How a nanobody's third loop meets an SCP domain: a walk through successive swaps

The target is an SCP domain-containing protein from Thalassovita, and the sequence shown may be one domain of it.

Target sequence: MAAGTSVQSAITSLLNAERTKRGLGPLTPDAKLNSAAASHARDMDRRDYFAHQSPEGRTHVDRITAAGYCRASTAENLAKGYRTPERVIAGWMESAGHRKNMLNRKYTRFGISKVNGYWVMTLAGPCV

The binder is a nanobody, a single antibody domain of 126 residues, numbered here sequentially along the chain.

Starting binder sequence: EVQLQASGGGLVQAGGSLRLSCAASGRTSSSYDMAWFRQAPGKEREFVTAISGSGGSTSYTDSVKGRFTISRDNAKNTVYLEMNSLKPEDTAVYYCATHFGFPGHVPRTPFVYEYWGQGTQVTVSS

The predicted pose of the binder on its target:
């Protein structure tokens, strides 16, 4: 894997360390969830906004579906302006809503993307 | 990159008041969150107060509630800390810090803050 995967490797390790400390199963990286995360990170960077909904009102569910992921329970965490995955994970873990998404037993897979300081994590459970 | 300049510290008698300022420069975004931390000799840096950039939300550590007020002037890219009814235990180096964000969350952990100003000394004599 090339240098671009170092963000995914670091986030995978940090995320699953937090889950393992609490007796939770690990989340597996997923290419479709990565694609959904990347789409949103690129769009926020290109159009200069920071929100779960795009200006047209598209949600993380819409992006995950468009990436071809199955019907599942999903969530999304966002961060902006950080350079290191360690600070991003620490910040998400301090935030109750973001922490709940990372530590939810429903989820089995995740995606991650960083584009010009925009961080998007997508989370999803098994297909329903 | 953001540069932060903290100022306004000094020596004051217990019961007195001070106003700290933290001026931001570099990036022109007005949506960043700003916080004050303080560090007394031999102690870890601790959260004092924070203000969000976009929502006007504030939070305070319990020991300063009712005595300290954080505010911001986005036209000047400056955050202020009004400190009233000062106590000797408020003596510390006060640092301002910033990050650009997590939706709906203002962090209290120093490690989460990306950019830091130089400290300004506040000394409260008994």
């Amino acid at each position: 894997m090339a240098a671009g995967t170092s963000v995914q490797s670091a986030i995978t390790s940090l995320l699953n360390a937090e889950r393992t400390k609490r007796g939770l199963g690990p989340l597996t990286p997923d290419a479709k969830l990565n694609s959904a995360a990347a789409s949103h990170a690129r769009d926020m960077d290109r159009r200069d906004y920071f929100a779960h909904q795009s200006p047209e009102g598209r949600t993380h569910v819409d992006r995950i579906t468009a990436a071809g992921y199955c019907r599942a329970s999903t969530a999304e965490n966002l961060a902006k302006g950080y350079r290191t995955p360690e600070r991003v994970i620490a910040g998400w873990m301090e935030s109750a809503g973001h922490r709940k998404n990372m530590l939810n037993r429903k989820y089995t897979r995740f995606g991650i993307s960083k584009v010009n300081g925009y961080w998007v994590m997508t989370l999803a459970g098994p297909c329903v | 990159e953001v540069q932060l300049q903290a100022s306004g510290g000094g020596l004051v008698q217990a019961g007195g008041s001070l106003r700290l300022s933290c001026a931001a420069s570099g990036r022109t975004s007005s949506s960043y969150d700003m916080a004050w931390f303080r560090q007394a000799p031999g102690k870890e840096r601790e959260f004092v107060t924070a203000i969000s950039g976009s929502g006007g939300s504030t939070s305070y550590t319990d020991s300063v509630k009712g005595r300290f007020t954080i505010s911001r002037d986005n036209a000047k890219n400056t955050v202020y800390l009004e400190m009233n009814s000062l106590k000797p235990e408020d003596t510390a180096v006060y640092y301002c810090a910033t990050h650009f964000g997590f939706p709906g969350h203002v962090p209290r952990t120093p490690f989460v803050y990306e950019y830091w100003g130089q400290g300004t000394q506040v000394t409260v004599s008994s």

Structures and outcomes alike are computed, not measured: every effect on binding comes from how a structure prediction model scores the interface.

In the starting model, the long CDR3 loop makes the contacts. It lies across a target surface built from a strand (L78, A79, K80), the loop after it (G81, Y82, R83) and a helix carrying E86, R87, A90, G91, W92 and E94. Near the start of CDR3, F102 rests against A79, Y82, G91 and W92, while P103 meets F50 and L78. In the middle, R108 and T109 hydrogen-bond to E94. Toward the end, F111 covers E86, R87 and A90, V112 sits by Y82, A90 and G91, and E114 forms a salt bridge with R87.

In each round, one or two swaps are made on the reference, the best design so far. A swap is carried forward only if the variant becomes the new reference.

1. The first round pairs F111I with Y115T, both late in CDR3. F111 lies over the target's E86, R87 and A90, and its backbone hydrogen-bonds to R87; Y115 just grazes R83. The affinity of the double variant probably sinks far below the reference, which stays unchanged. The model finds no dependable placement for either new side chain, so there are no new contacts to read. Isoleucine is greasy but lacks phenylalanine's flat ring, which may matter here, though the two swaps can't be separated.

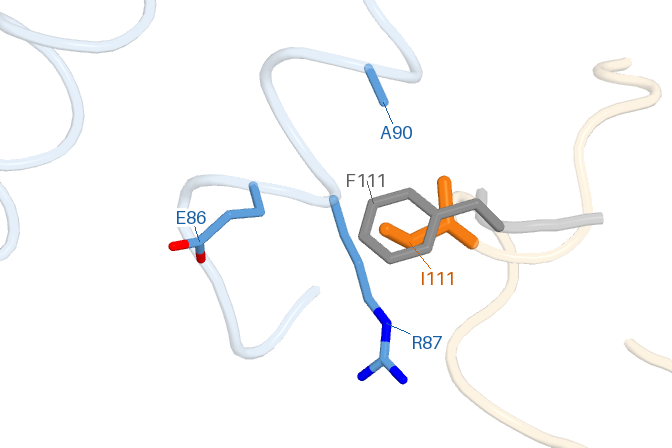
F111I beside the target's E86, R87 and A90, with the old side chain in gray, the new one in orange and the target's residues in blue. Each close-up shows one of several predicted models, with close polar atoms joined by dashes; the text follows the consensus of the predictions, so the two can differ.

2. This round joins S57T, in CDR2, with F111L. S57 has no steady contact with the target, whereas F111 makes the contacts just described. When S57T and F111L are introduced into the reference, predicted binding declines sharply, and neither is kept. Again the modelled interface is too uncertain to yield contacts. Leucine also lacks the aromatic ring, but the pairing leaves open how much of the drop belongs to position 111.

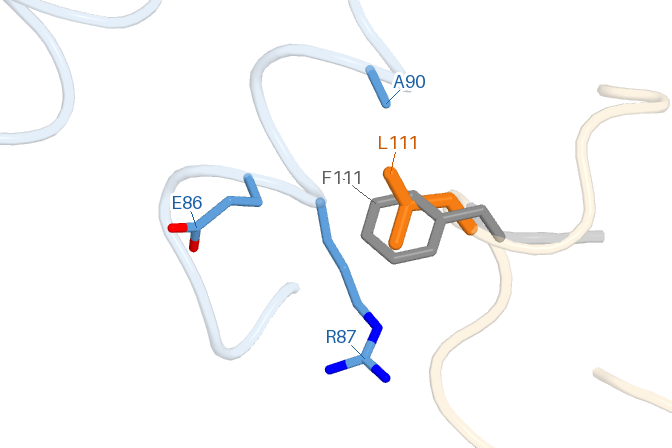
F111L from the pair with S57T, shown against the target's E86, R87 and A90.

3. Attention moves to the start of CDR3, with G101S and P103Q. G101 shares a backbone-to-backbone hydrogen bond with the target's K80, and P103 rests against F50 and L78. Entry for G101S with P103Q: relative to the reference, predicted binding deteriorates plainly, and the reference stands. No trustworthy contacts emerge. Glutamine puts a polar side chain where proline met two greasy residues, a likely mismatch, but G101S may share the blame.

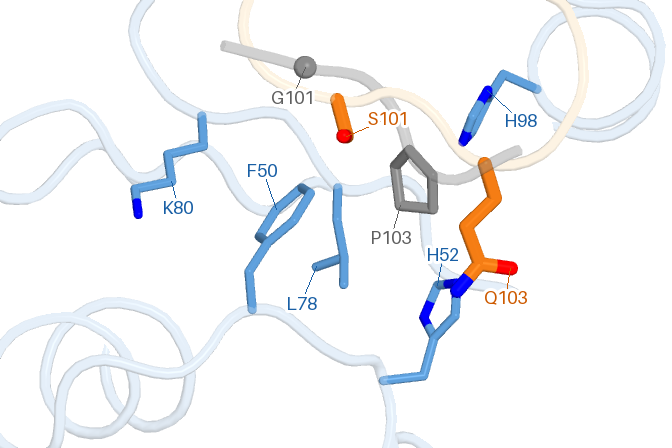
G101S and P103Q near the target's F50, H52, L78, K80 and H98.

4. Now F111L is tried alone, so the reference still has F111 against E86, R87 and A90. Under the F111L variant, interaction with the target is predicted to be plainly disfavoured, and F111 stays. The model does not commit to a placement for the leucine. Because nothing else changes, this loss does belong to position 111. The likely reason is the missing aromatic ring, since leucine is otherwise a comparably greasy side chain.

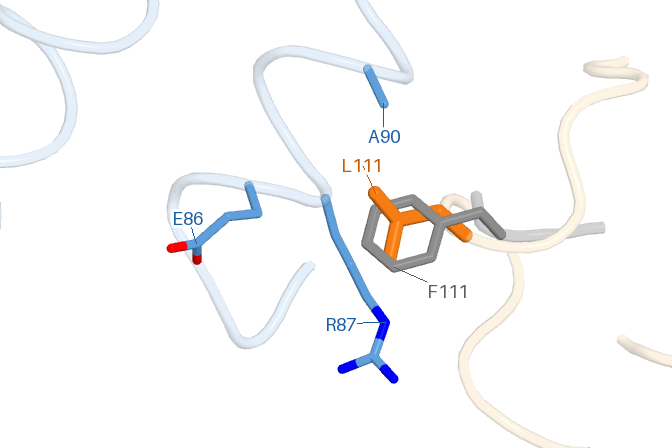
F111L as a single swap, with the target's E86, R87 and A90.

5. P107F and F111R come together. P107, in the middle of CDR3, only brushes the target's E94, while F111 keeps its usual place over the helix. The affinity of this pair probably sinks far below the reference, so both swaps are dropped. The new contacts cannot be read with any confidence. Arginine trades a greasy ring for a positive charge close to the target's own positive R87, which is probably unfavourable, though P107F may also contribute.

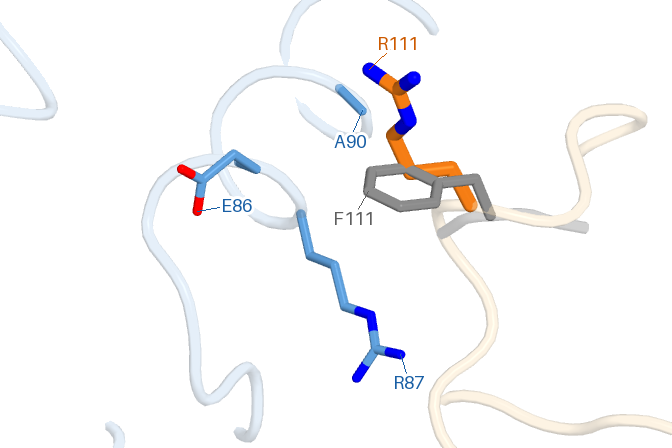
F111R from the pair with P107F, beside the target's E86, R87 and A90.

6. R108Y and F111Y place two tyrosines in CDR3. The backbone of R108 hydrogen-bonds to the target's E94, and F111 covers E86, R87 and A90. When both are introduced into the reference, predicted binding holds roughly steady; with no gain, the reference stays as it was. Y111 keeps every contact F111 had, and Y108 keeps the backbone bond while also resting against E94. Tyrosine retains the aromatic ring, which probably explains why position 111 tolerates it here.

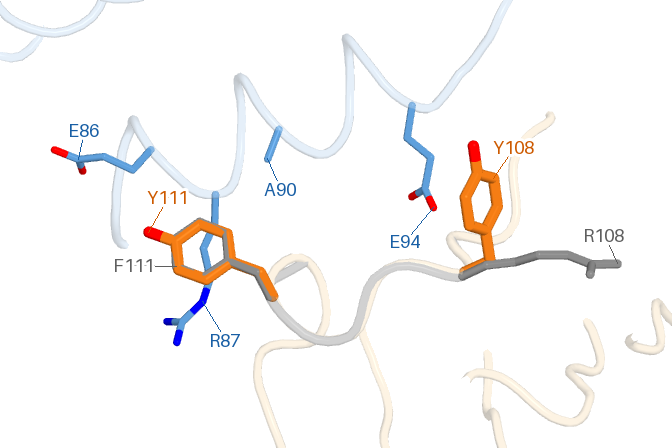
R108Y and F111Y over the target's E86, R87, A90 and E94.

7. P103L and T109L both introduce leucine. P103 touches F50 and L78; T109 hydrogen-bonds to E94 through its backbone and also through its side chain. Entry for P103L with T109L: relative to the reference, predicted binding improves by a large margin, and the pair becomes the new reference. L103 now reaches A79, Y82, G91, W92 and H98, while L109 keeps its backbone bond and lies against E94. Nearby, F102 shifts to F50 and K80 and gains a backbone-to-backbone bond with K80, while H99 loses Y82 and F100 loses G81. The broader greasy contact of L103 is a likely contributor, but the two swaps are not separated.

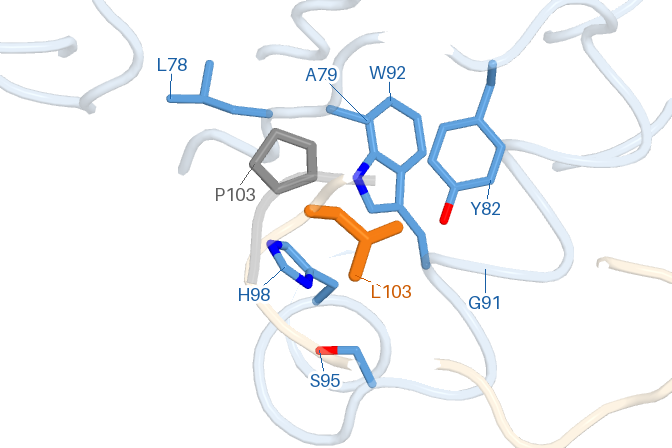
P103L among the target's L78, A79, Y82, G91, W92, S95 and H98, with the old binder laid onto the new pose.

8. L103Y tests that new leucine, which nestles among A79, Y82, G91, W92 and H98. Under the L103Y variant, interaction with the target is predicted to be strongly disfavoured, and L103 remains. The model gives no reliable placement for the tyrosine. It is larger than leucine and carries a polar hydroxyl, so it may simply suit this mostly greasy spot less well.

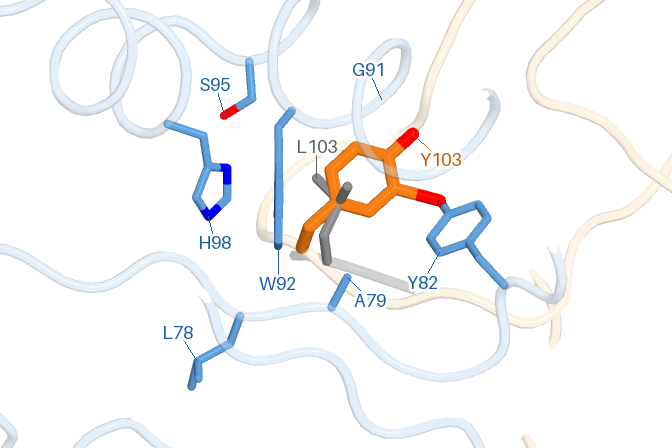
L103Y with the target's L78, A79, Y82, G91, W92, S95 and H98.

9. R108N shortens the side chain in the middle of CDR3 and removes its charge. R108 offers the target's E94 a hydrogen bond from its backbone. The variant's affinity probably sinks far below the reference, and R108 is retained. Yet N108 keeps that same backbone bond, and elsewhere E114 even gains contact with the target's R83. The listed contacts therefore don't explain the size of the loss.

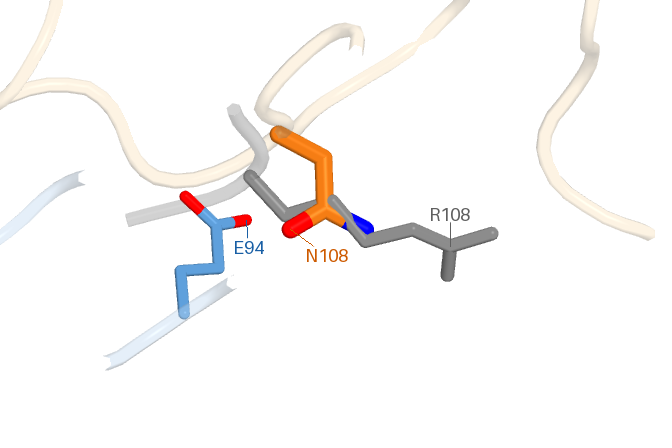
R108N facing the target's E94.

10. G101S returns, this time with V112F. G101 now has only light contact with K80, G81 and Y82, and V112 rests against A90. When the two are introduced into the reference, predicted binding declines sharply, and both are discarded. No contacts can be read with confidence. Phenylalanine is much bulkier than valine and may crowd the space by A90, but G101S could equally be involved.

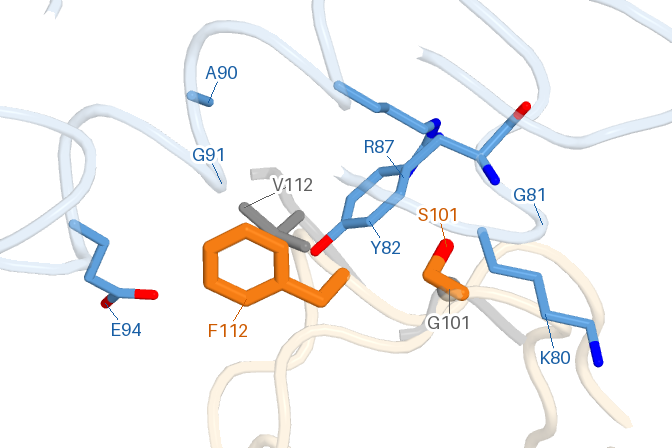
G101S and V112F near the target's K80, G81, Y82, R87, A90, G91 and E94.

11. F111V is a single swap at the residue covering E86, R87 and A90. Entry for F111V: relative to the reference, predicted binding deteriorates severely, so F111 stays. V111 makes only faint contact with R87 and A90, and the backbone hydrogen bond to R87 is gone. Valine is much smaller and has no ring, so it probably cannot cover the same patch of helix.

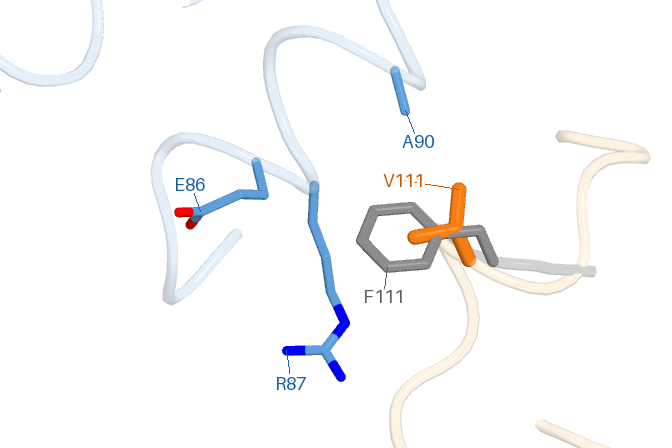
F111V against the target's E86, R87 and A90.

12. V112I makes a modest change next door, where V112 rests against A90. Under the V112I variant, interaction with the target is predicted to be plainly favoured, and I112 enters the reference. It touches the same residue, A90, so the contact list shows no new partner. Isoleucine is slightly larger and greasier than valine, and a fuller fit against alanine is a plausible reason.

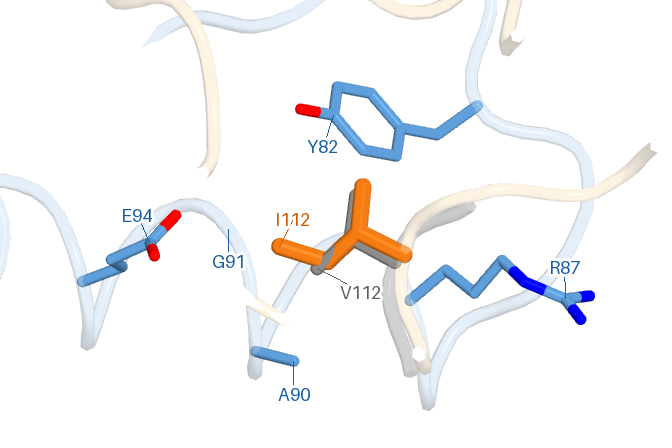
V112I by the target's Y82, R87, A90, G91 and E94.

13. V106I and P107H change neighbours in the middle of CDR3. V106 has no steady contact with the target, and P107 only skims E94. The double variant's affinity probably rises plainly above the reference, and both swaps are carried forward. I106 still makes no steady contact. H107 hydrogen-bonds to Y82 and E94 and rests against Y82, G91 and E94, while the side chain of H105 gains a hydrogen bond to the backbone of E94. Histidine's polar ring is the likelier source of the gain, though V106I is not tested alone.

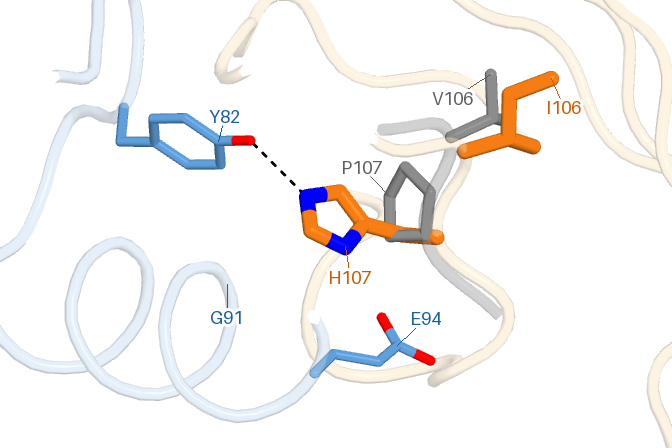
V106I and P107H with the target's Y82, G91 and E94.

14. I112L and Y113R sit side by side late in CDR3. I112 rests against the target's A90, and Y113 lightly meets R87. When this pair is introduced into the reference, predicted binding declines sharply, and the reference is untouched. The model settles on no dependable contacts. R113 would bring a positive charge near the positive R87, a possible source of repulsion, but the share due to I112L is unknown.

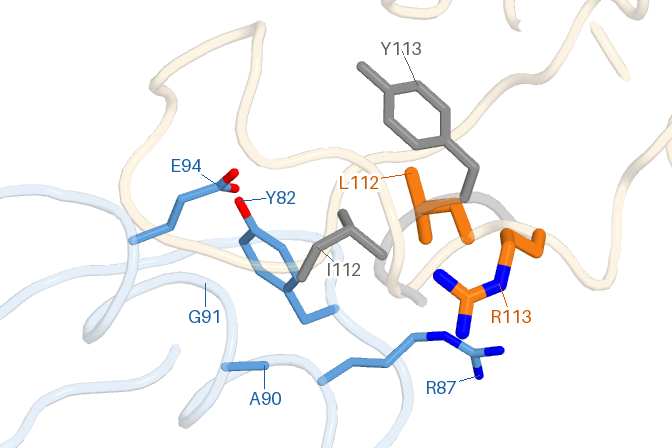
I112L and Y113R, laid onto the earlier design's pose, near the target's Y82, R87, A90, G91 and E94.

15. L109H is combined with F111Y. L109 hydrogen-bonds to E94 through its backbone, and F111 covers E86, R87 and A90. Entry for L109H with F111Y: relative to the reference, predicted binding deteriorates severely, and neither is kept. Still, H109 keeps the backbone bond, and Y111 keeps all of F111's contacts. The contacts leave this drop unexplained.

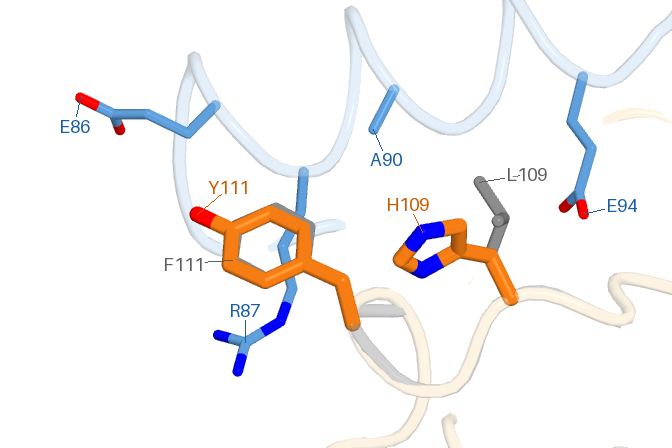
L109H and F111Y over the target's E86, R87, A90 and E94.

16. L103H puts a polar ring in the place of the leucine that touches A79, Y82, G91, W92 and H98. Under the L103H variant, interaction with the target is predicted to be strongly disfavoured, and L103 stays. H103 keeps all five contacts and even adds a side-chain hydrogen bond to the backbone of G91, though H107 no longer rests against Y82. A polar side chain probably suits this mostly greasy spot poorly, despite its extra bond.

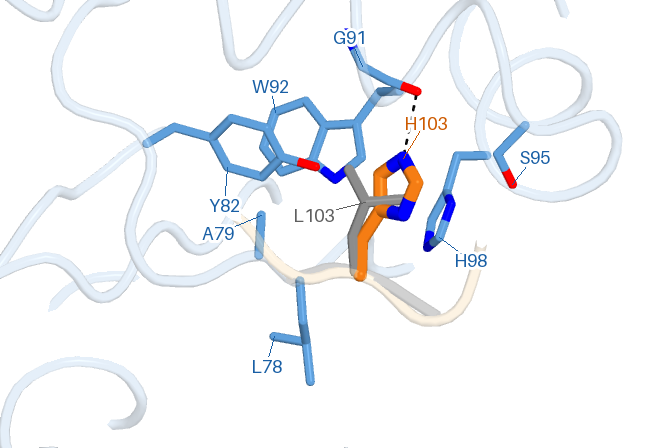
L103H among the target's L78, A79, Y82, G91, W92, S95 and H98.

17. L103V and L109N are made together. L103 has the same five neighbours, and L109 holds E94 through its backbone. The pair's affinity probably sinks plainly below the reference, which is left as it was. V103 keeps A79, Y82 and W92 but loses G91 and H98; N109 keeps its backbone bond, and H107 loses its contact with Y82. Valine is smaller than leucine and probably fills the spot less well, though L109N may add to the loss.

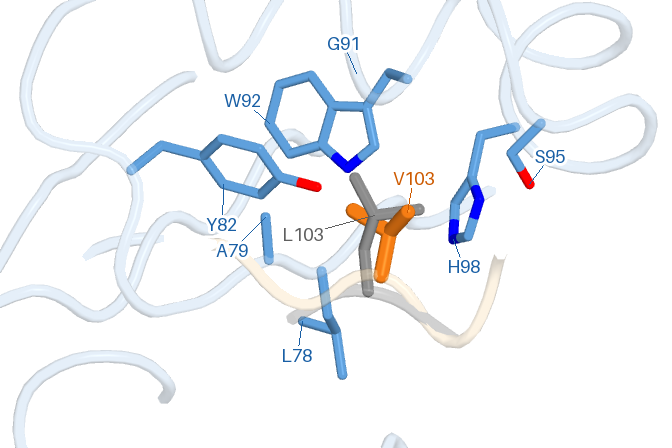
L103V from the pair with L109N, beside the target's L78, A79, Y82, G91, W92, S95 and H98.

The best design overall is therefore the reference from round 13, which differs from the start by P103L, V106I, P107H, T109L and V112I. Its binding is predicted to be far better than the starting design's, and its modelled interface is confident.

Final binder sequence: EVQLQASGGGLVQAGGSLRLSCAASGRTSSSYDMAWFRQAPGKEREFVTAISGSGGSTSYTDSVKGRFTISRDNAKNTVYLEMNSLKPEDTAVYYCATHFGFLGHIHRLPFIYEYWGQGTQVTVSS

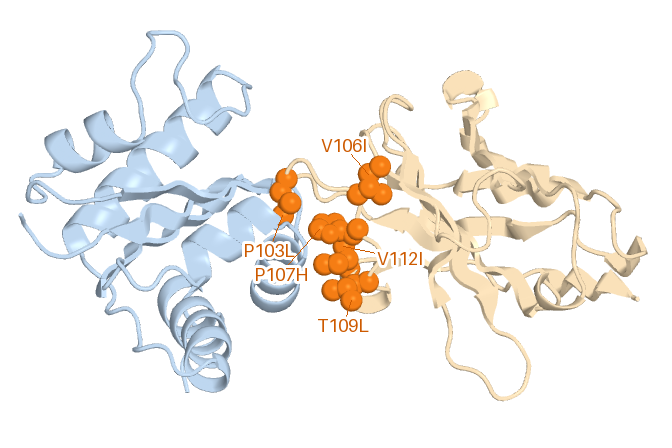
The whole final complex, with the target in pale blue, the binder in pale orange, and the changed side chains L103, I106, H107, L109 and I112 as orange spheres.

What this target wants from a binder, as far as the predictions go, is a CDR3 that matches greasy patches with greasy side chains and places polar groups near E94 and the arginines.

Position 103 favors leucine, set among A79, Y82, G91, W92 and H98. Tyrosine and histidine each lose heavily there on their own, and valine and glutamine fare worse in pairs. Position 111 favors phenylalanine over E86, R87 and A90. Leucine and valine both lose as single swaps, so an aromatic ring seems to matter; tyrosine holds level in one pair but falls in another. Position 112 favors isoleucine against A90, while phenylalanine and leucine fail only in company.

Around E94, histidine at 107 looks useful for its hydrogen bonds, and H105 adds another. Leucine at 109 belongs to the most strongly improved pair, while histidine and asparagine there appear only in losing pairs. R108 is better not replaced by asparagine, for reasons the contacts don't show; tyrosine was tolerated there alongside F111Y, in the earlier background. In the final model, E114 forms a salt bridge with R83 and Y115 hydrogen-bonds to it, so both seem worth keeping, as does F102 against F50 and K80, though no round tests F102 or E114.

The predictions advise against polar side chains at 103, ringless ones at 111 and, more tentatively, added positive charge near R87. G101S is also best avoided, since both pairs containing it lose, though neither proves it at fault.